# Shaping a Minibinder Against FliJ

The target was FliJ from Bacillaceae, a protein involved in exporting the building blocks of the bacterial flagellum. The site ran along its helices, where aromatic and aliphatic side chains lay among charged and polar ones.

Target sequence: MSFRYTLQKVLEIKEKDKQEKQQMYITATQTFEETATQLYNLLKRKEEIESDYRTKLEKGIVVFELQRHQSVMSGLQRNIEEQQFKTNVAREQMVQTQDVLTKSSIDVKTFEIMKERKYEQYLFEEKAKENQFMDEISVQLYVNRNKVRA

Starting minibinder, 65 residues: MSSAARALAEFFSSEGFESLEEGFEAVGDAFERAEERGELDPIEEPFLRLFRRFQEDYREERRRQ

Co-folded model of the target and the binder:
């Protein structure tokens, strides 16, 4: 089979571009997982501290313990807000890299479909050449048959 | 925005939930509805996997109490 796709090198370039975008998405996903995991740990710590404080209130609490709790919670809340911002930025980057990867995937698909259509056209043209050759042979055989009887 | 993506955003917001348990339930419900309708956006699949991991960790810690 001698089918040759004139845009094969362009398809290969688009495939490489897609792979690069895929790696960018993977990296962005890893960053999101890291930042979201840290945020989850901070939120879990906040619940633990609130639960411990509630237990102490049931037993009675002195003013020093109340002030310490308020100081700890204030620091933790600042850390949560910082981590929440980082997690949201990472989420946005992940969404953006997914969008870019999707567009790159469509580019590859477009050239693949074009290649498929060119291959179908090639097969159609090869069939037409075969039919024309067979018709020409049939005409020549008919002409020769009439000459032989002469 | 899909309801699953909105629920994830609310989970990571300071205003979304009074407790982690409520947040896990709300986000889980949003993902279940999207999955049942066959409308789960592929972009949300890593969020779902991570969310399920947090949910399982939280449930295991509650069982130890």
């Amino acid at each position: 089979m001698s089918f040759r796709y004139t845009l094969q090198k362009v398809l290969e370039i688009k495939e490489k571009d897609k792979q690069e975008k895929q790696q960018m998405y993977i990296t962005a996903t890893q960053t999101f997982e890291e930042t979201a995991t840290q945020l989850y740990n901070l939120l879990k710590r906040k619940e633990e501290i609130e639960s411990d404080y509630r237990t102490k209130l049931e037993k009675g609490i002195v003013v020093f313990e109340l002030q310490r709790h308020q100081s700890v919670m204030s620091g933790l809340q600042r850390n949560i807000e910082e981590q929440q911002f980082k997690t949201n930025v990472a989420r946005e980057q992940m969404v953006q890299t997914q969008d870019v990867l999707t567009k790159s995937s469509i580019d590859v698909k477009t050239f693949e479909i074009m290649k498929e259509r060119k291959y179908e056209q090639y097969l159609f043209e090869e069939k037409a050449k075969e039919n024309q050759f067979m018709d020409e042979i049939s005409v020549q055989l008919y002409v020769n048959r009439n000459k032989v009887r002469a | 925005m899909s309801s699953a993506a909105r629920a994830l955003a609310e989970f990571f917001s300071s205003e979304g939930f009074e407790s982690l348990e409520e947040g896990f339930e709300a986000v889980g419900d949003a993902f279940e509805r999207a999955e049942e309708r066959g409308e789960l956006d592929p972009i949300e699949e890593p969020f779902l996997r991570l969310f399920r991991r947090f949910q399982e960790d939280y449930r295991e810690e509650r069982r130890r109490q």

All structures and binding effects described here were computed, not measured, and may be mistaken.

The binder's third helix stretched from target Met94 and Phe32, past Ala36 and Tyr40, to Lys44. Its first two helices approached target Leu39, Leu43 and Gln84. Each design made one or more replacements in the template, meaning the best binder found up to that point.

## The third helix along target Phe32 and Tyr40

The first design carried P46V, replacing a third-helix proline that rested against target Thr29 and Met94. The prediction gave reason to expect stronger binding, and this design became the template. Valine kept both contacts and also reached target Phe32, while binder Pro42 gained contact with target Gln98, and binder Ile43 with target Met94. The branched side chain probably covered this largely nonpolar patch better, and removing proline may have eased the helix.

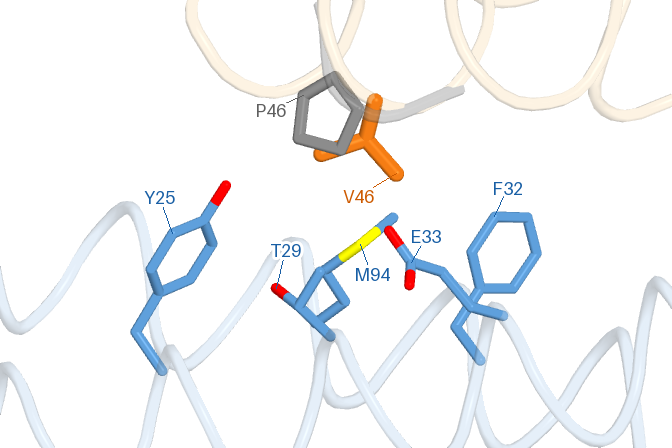
P46V near target Thr29, Phe32 and Met94, with the old side chain gray, the new one orange and target residues blue. Throughout, dashed lines are the polar contacts of just the one model drawn; some don't hold up in repeat predictions, and the text doesn't count them.

The next design combined L50I, F54Y and E61K on the same helix. Binder Leu50 had touched target Phe32 and Glu33, binder Phe54 had lain against target Ala36, Thr37 and Tyr40, and binder Glu61 had formed a salt bridge with target Lys44. Predicted binding remained about level with the template, which was retained. Isoleucine kept the leucine's partners, and tyrosine added hydrogen bonds to target Thr37. Lysine gave up the salt bridge but also removed a negative charge from beside target Glu48. These changes may each have been neutral, or may have offset one another.

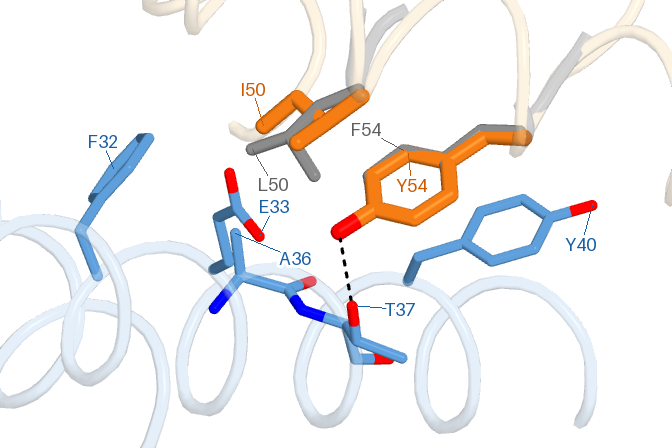
F54Y and L50I beside target Phe32, Glu33, Ala36, Thr37 and Tyr40.

F54V alone exchanged the ring spanning target Ala36, Thr37 and Tyr40 for a short, branched side chain. It made modelled binding far weaker. Valine reached only Tyr40 and lost the backbone hydrogen bond to it. Binder Leu50 also left target Glu33, although binder Tyr58 settled against target Tyr40. Hydrophobicity alone was apparently insufficient, and this surface seemed to need the breadth of a ring.

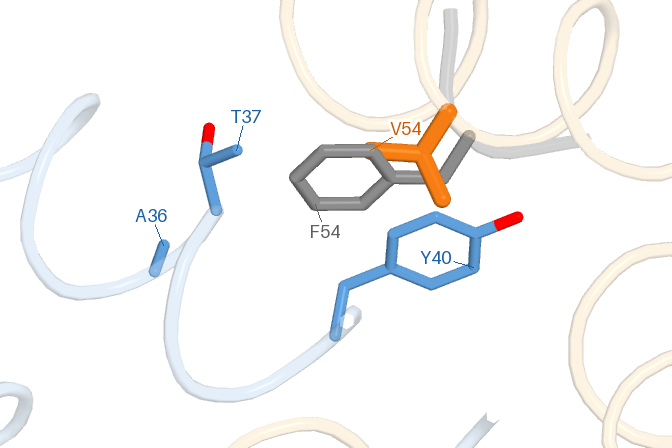
F54V facing target Ala36, Thr37 and Tyr40.

L8M, G16E and F47Y came together. Binder Leu8, in the first helix, and Gly16, in a loop, had no lasting target contacts, whereas binder Phe47 lay against target Phe32, Arg91 and Met94. The variant was predicted to bind more tightly than the template, and all three replacements were carried forward. The methionine and glutamate stayed out of the interface, and tyrosine kept target Phe32 and Arg91 but lost Met94. These contacts did not explain the gain, and no single replacement could be credited.

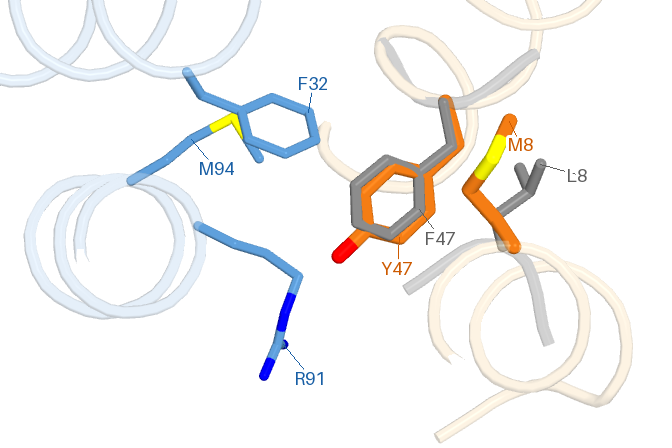
F47Y and L8M, shown with target Phe32, Arg91 and Met94.

Another design joined R49H, F54W and D57V. Binder Arg49 had formed a salt bridge with target Glu33, and binder Phe54 had covered target Ala36, Thr37 and Tyr40. Binder Asp57 had hydrogen-bonded to target Tyr40 and paired with target Lys44. Incorporating the three was expected to reduce affinity. Tryptophan preserved the ring contacts and added a hydrogen bond to target Thr37, but histidine and valine only grazed the target. Binder Tyr58 also lost its backbone hydrogen bond to target Tyr40 and its packing against target Glu47. The missing polar links were a plausible cause, though tryptophan's bulk could have contributed.

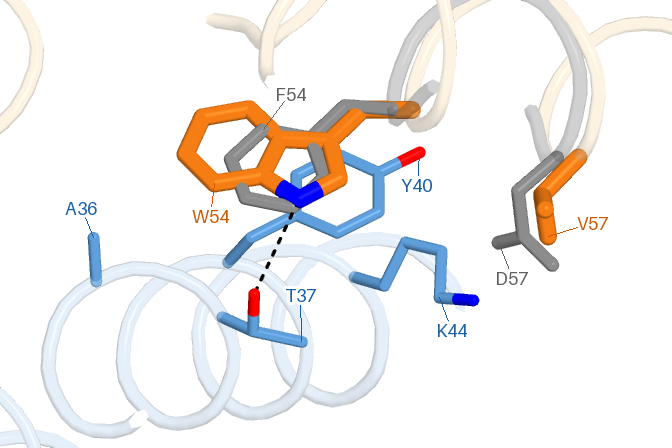
F54W and D57V alongside target Ala36, Thr37, Tyr40 and Lys44.

L50F put a ring in place of the leucine touching target Phe32 and Glu33. Relative to the template, it was predicted to bind worse. Phenylalanine kept the same neighbors, while binder Phe12 gained contact with target Thr87 and lost its backbone hydrogen bond to target Gln84. The larger side chain may have shifted the way the binder sat.

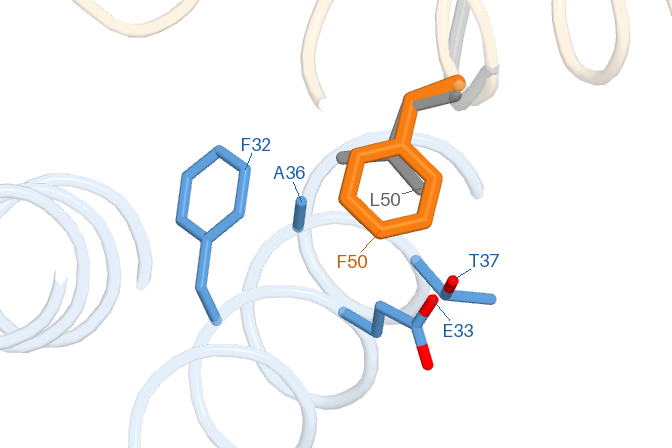
L50F with target Phe32, Glu33, Ala36 and Thr37.

V46Y, F54K and E61R then altered the valine on target Thr29, Phe32 and Met94, the ring on target Ala36, Thr37 and Tyr40, and the glutamate paired with target Lys44. There was reason to expect far weaker binding. No reliable placement of the binder emerged, so new contacts could not be read. Given the F54V result, losing that ring was a likely contributor, but the other replacements could not be cleared.

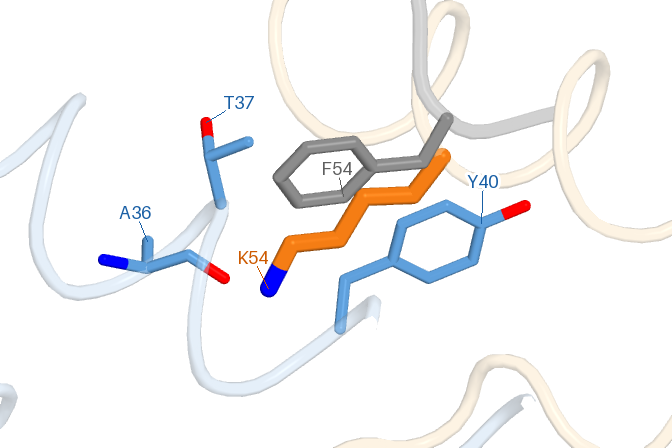
F54K overlaid on the template's pose, with target Ala36, Thr37 and Tyr40.

I43M was paired with L50K. Binder Ile43 had nestled against target Met94, Val95 and Gln98, and binder Leu50 against target Phe32 and Glu33. For this pair, computed binding deteriorated sharply, and the binder's position became uncertain. Lysine could in principle have paired with target Glu33, but burying its charge beside Phe32 may have cost more. The methionine's share remained unknown.

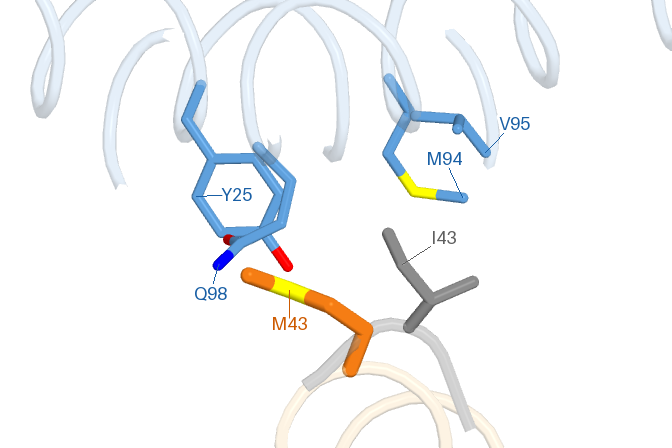
I43M overlaid on the template's pose, among target Tyr25, Met94, Val95 and Gln98.

V46L lengthened the side chain that met target Thr29, Phe32 and Met94. It made little difference to predicted binding, so the template kept valine. Leucine held those contacts and added target Glu33, while binder Pro42 lost target Gln98. The patch seemed to accommodate either aliphatic residue.

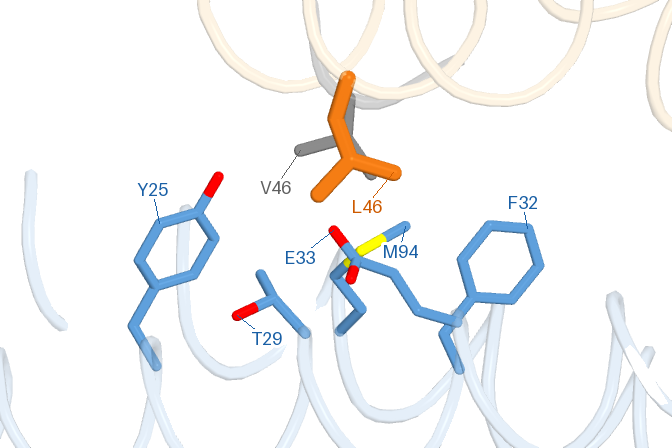
V46L near target Thr29, Phe32, Glu33 and Met94.

## The first two helices and their loop near target Leu43

F12H and S19A were made together. Binder Phe12, in the first helix, had contacted target Ala36 and Leu39 and made a backbone hydrogen bond to target Gln84. Binder Ser19, in the loop, had only brushed target Glu47. The variant was predicted to bind far less tightly than the template, and no dependable bound arrangement was found. Placing a smaller, more polar ring against nonpolar residues was the likelier cause, although neither replacement was tested alone.

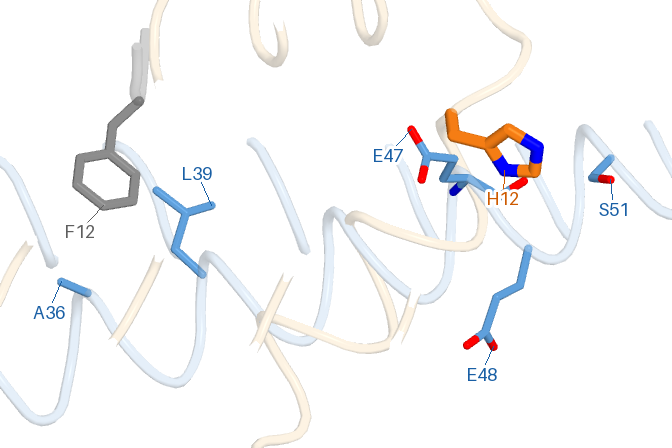
F12H overlaid on the template's pose, with target residues including Ala36, Leu39 and Glu47.

A7R and S14D changed a first-helix alanine and a loop serine, neither of which touched the target consistently in the template. Incorporating them was predicted to boost affinity, and both passed into the new template. The aspartate lay against target Leu43 and formed a salt bridge with target Lys46, while binder Ser13 gained a backbone hydrogen bond to target Gln84. The arginine found no regular partner on the target. The new charge pair offered a reasonable explanation, but an indirect contribution from A7R remained possible.

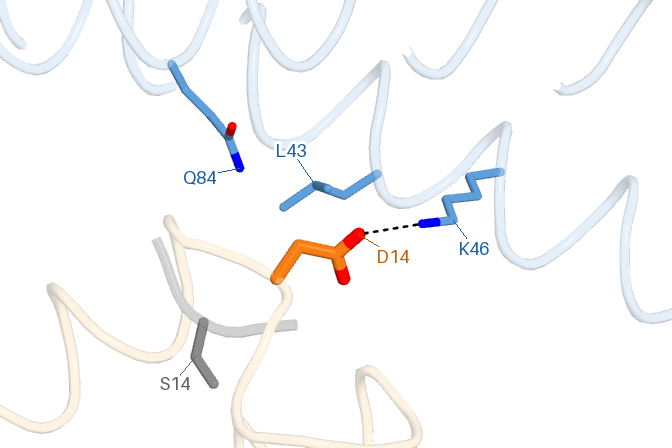
S14D beside target Leu43, Lys46 and Gln84.

L20Y replaced a second-helix leucine that sat among target Leu43, Lys44 and Glu47, with a backbone hydrogen bond to the last. Relative to the template, it was expected to bind far worse. Tyrosine retained only packing against target Glu47. Binder Phe12 and Ser13 lost their backbone hydrogen bonds to target Gln84, and binder Asp14 drew away from target Leu43. The long, rigid ring probably could not fit the leucine's space and so unsettled the neighboring segment.

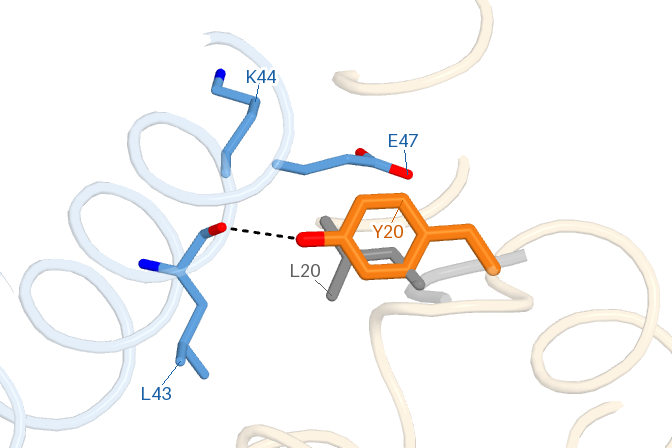
L20Y facing target Leu43, Lys44 and Glu47.

## The charged edge at target Lys44 and the aromatic patches

E61D shortened the third-helix glutamate that paired with target Lys44 and lay near the like charge of target Glu48. The model gave reason to expect weaker binding. Aspartate kept the salt bridge and the acidic neighbor, while binder Tyr58 stopped packing against target Glu47. Maintaining the charge pair with a shorter reach may have required an unfavorable local adjustment.

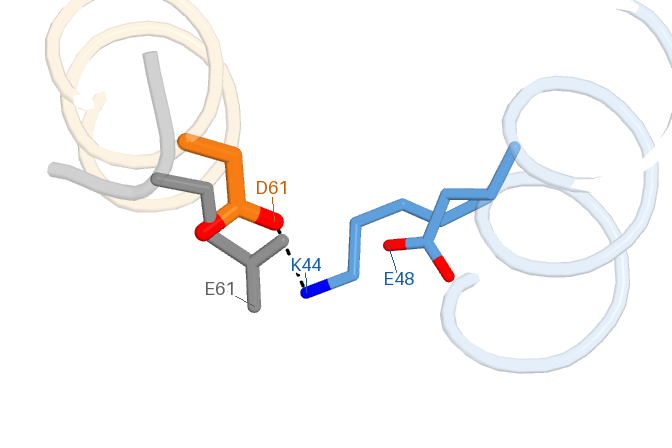
E61D next to target Lys44 and Glu48.

Y47H exchanged the tyrosine that, in the current template, leaned on target Phe32. Here predicted binding deteriorated greatly, and the binder could not be placed with any certainty. Both phenylalanine and tyrosine had supported a defined interface from this position, which suggested that histidine was too small or too polar to partner the target's ring.

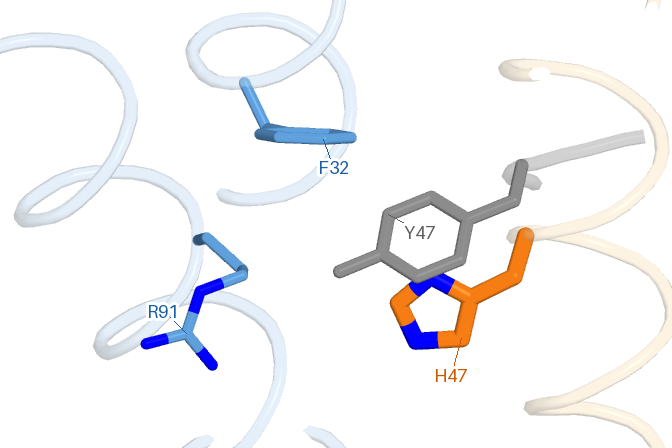
Y47H overlaid on the template's pose, with target Phe32 and Arg91.

E61M substituted a long, uncharged side chain for the glutamate paired with target Lys44. It made computed binding weaker. Methionine touched target Lys44 and Glu48 without a salt bridge. Farther away, binder Tyr47 gained target Met94, and binder Asp14 lost target Leu43. Together with E61D, this suggested that both charge and reach were useful. The bridge did not appear indispensable, however, because the earlier design containing E61K had held level, perhaps helped by its other replacements.

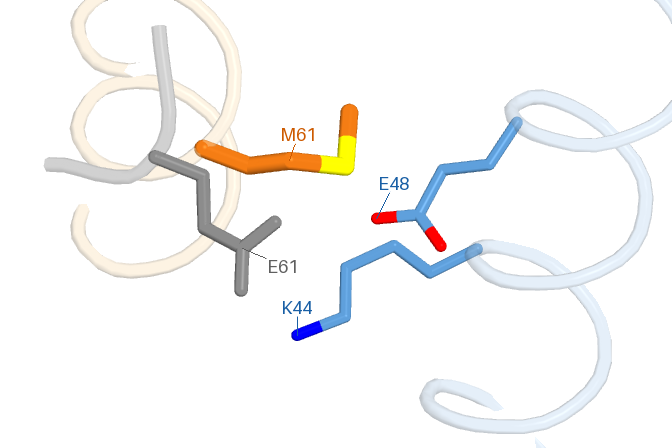
E61M alongside target Lys44 and Glu48.

F12Y and V46R altered the ring on target Ala36 and Leu39 and the valine on target Thr29, Phe32 and Met94. This variant was expected to bind much less tightly than the template, and its modelled position was too uncertain to interpret. Both replacements brought polar groups to largely nonpolar surfaces, so either or both may have paid a penalty for shedding water.

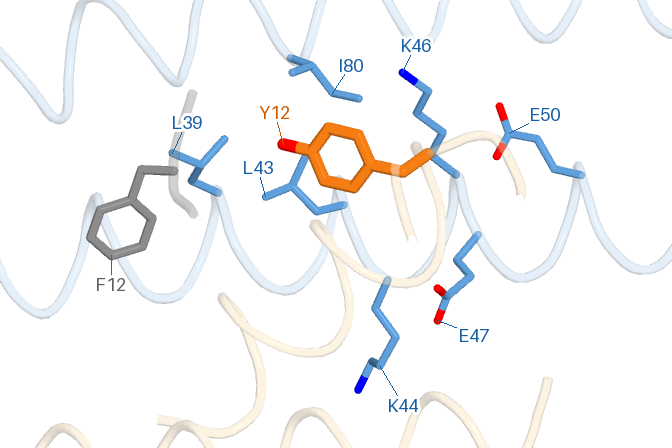
F12Y overlaid on the template's pose, with target residues including Leu39, Leu43 and Ile80.

F24D, D57V and E61H were also combined. Binder Phe24, in the second helix, had lightly touched target Tyr40. Binder Asp57 had hydrogen-bonded to that tyrosine and, like binder Glu61, paired with target Lys44. Incorporating these replacements was predicted to reduce affinity greatly, and no trustworthy complex resulted. Removing the acidic partners of target Lys44 probably hurt, and exchanging a phenylalanine for aspartate may also have disturbed the binder's own fold.

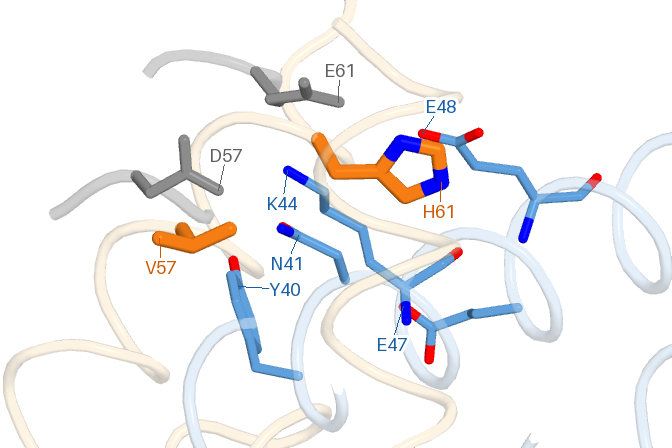
D57V and E61H overlaid on the template's pose, near target Tyr40, Lys44, Glu47 and Glu48.

## The interface as a whole

The best design overall was the template established by A7R and S14D, which also carried L8M, G16E, P46V and F47Y. It was predicted to bind far better than the starting minibinder, through a confidently modelled interface.

Final sequence: MSSAARRMAEFFSDEEFESLEEGFEAVGDAFERAEERGELDPIEEVYLRLFRRFQEDYREERRRQ

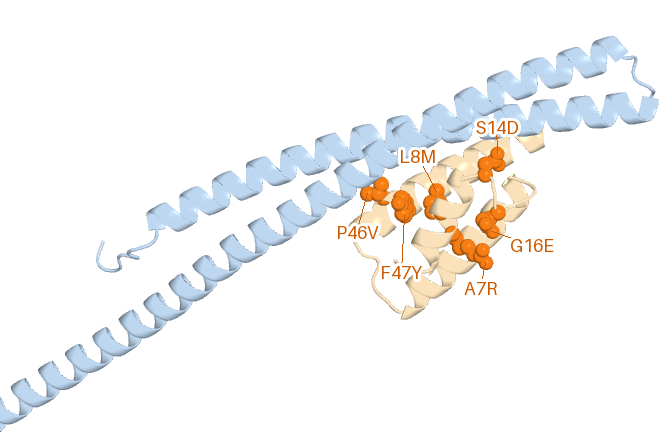
The final complex, with the target pale blue, the binder pale orange and side chains that differ from the start as orange spheres.

The predictions favored a nonpolar strip along the binder's third helix. Binder Ile43 and a valine or leucine at position 46 covered the patch around target Met94, while binder Tyr47 and Leu50 met target Phe32. Binder position 54 called for a broad ring over target Ala36, Thr37 and Tyr40. Phenylalanine served there, and tyrosine was tolerated in a design that also had isoleucine at position 50. From the other helices, binder Phe12 and Leu20 extended the nonpolar surface to target Leu39 and Leu43.

Around this core, the favored design matched the target's charges. Binder Asp14 faced target Lys46, binder Arg49 faced target Glu33, and binder Asp57 and Glu61 faced target Lys44. Hydrogen bonds also joined binder Arg53 to target Thr37, and binder Tyr58 to target Tyr40 and Glu47.

For single replacements in the binder, the predictions argued against shrinking position 54 to valine, putting rings at 20 or 50, using histidine at 47, and exchanging Glu61 for aspartate or methionine. With less certainty, the combined replacements argued against adding polar or charged groups at binder positions 12, 46, 50 and 54, or depriving target Lys44 of its acidic partners.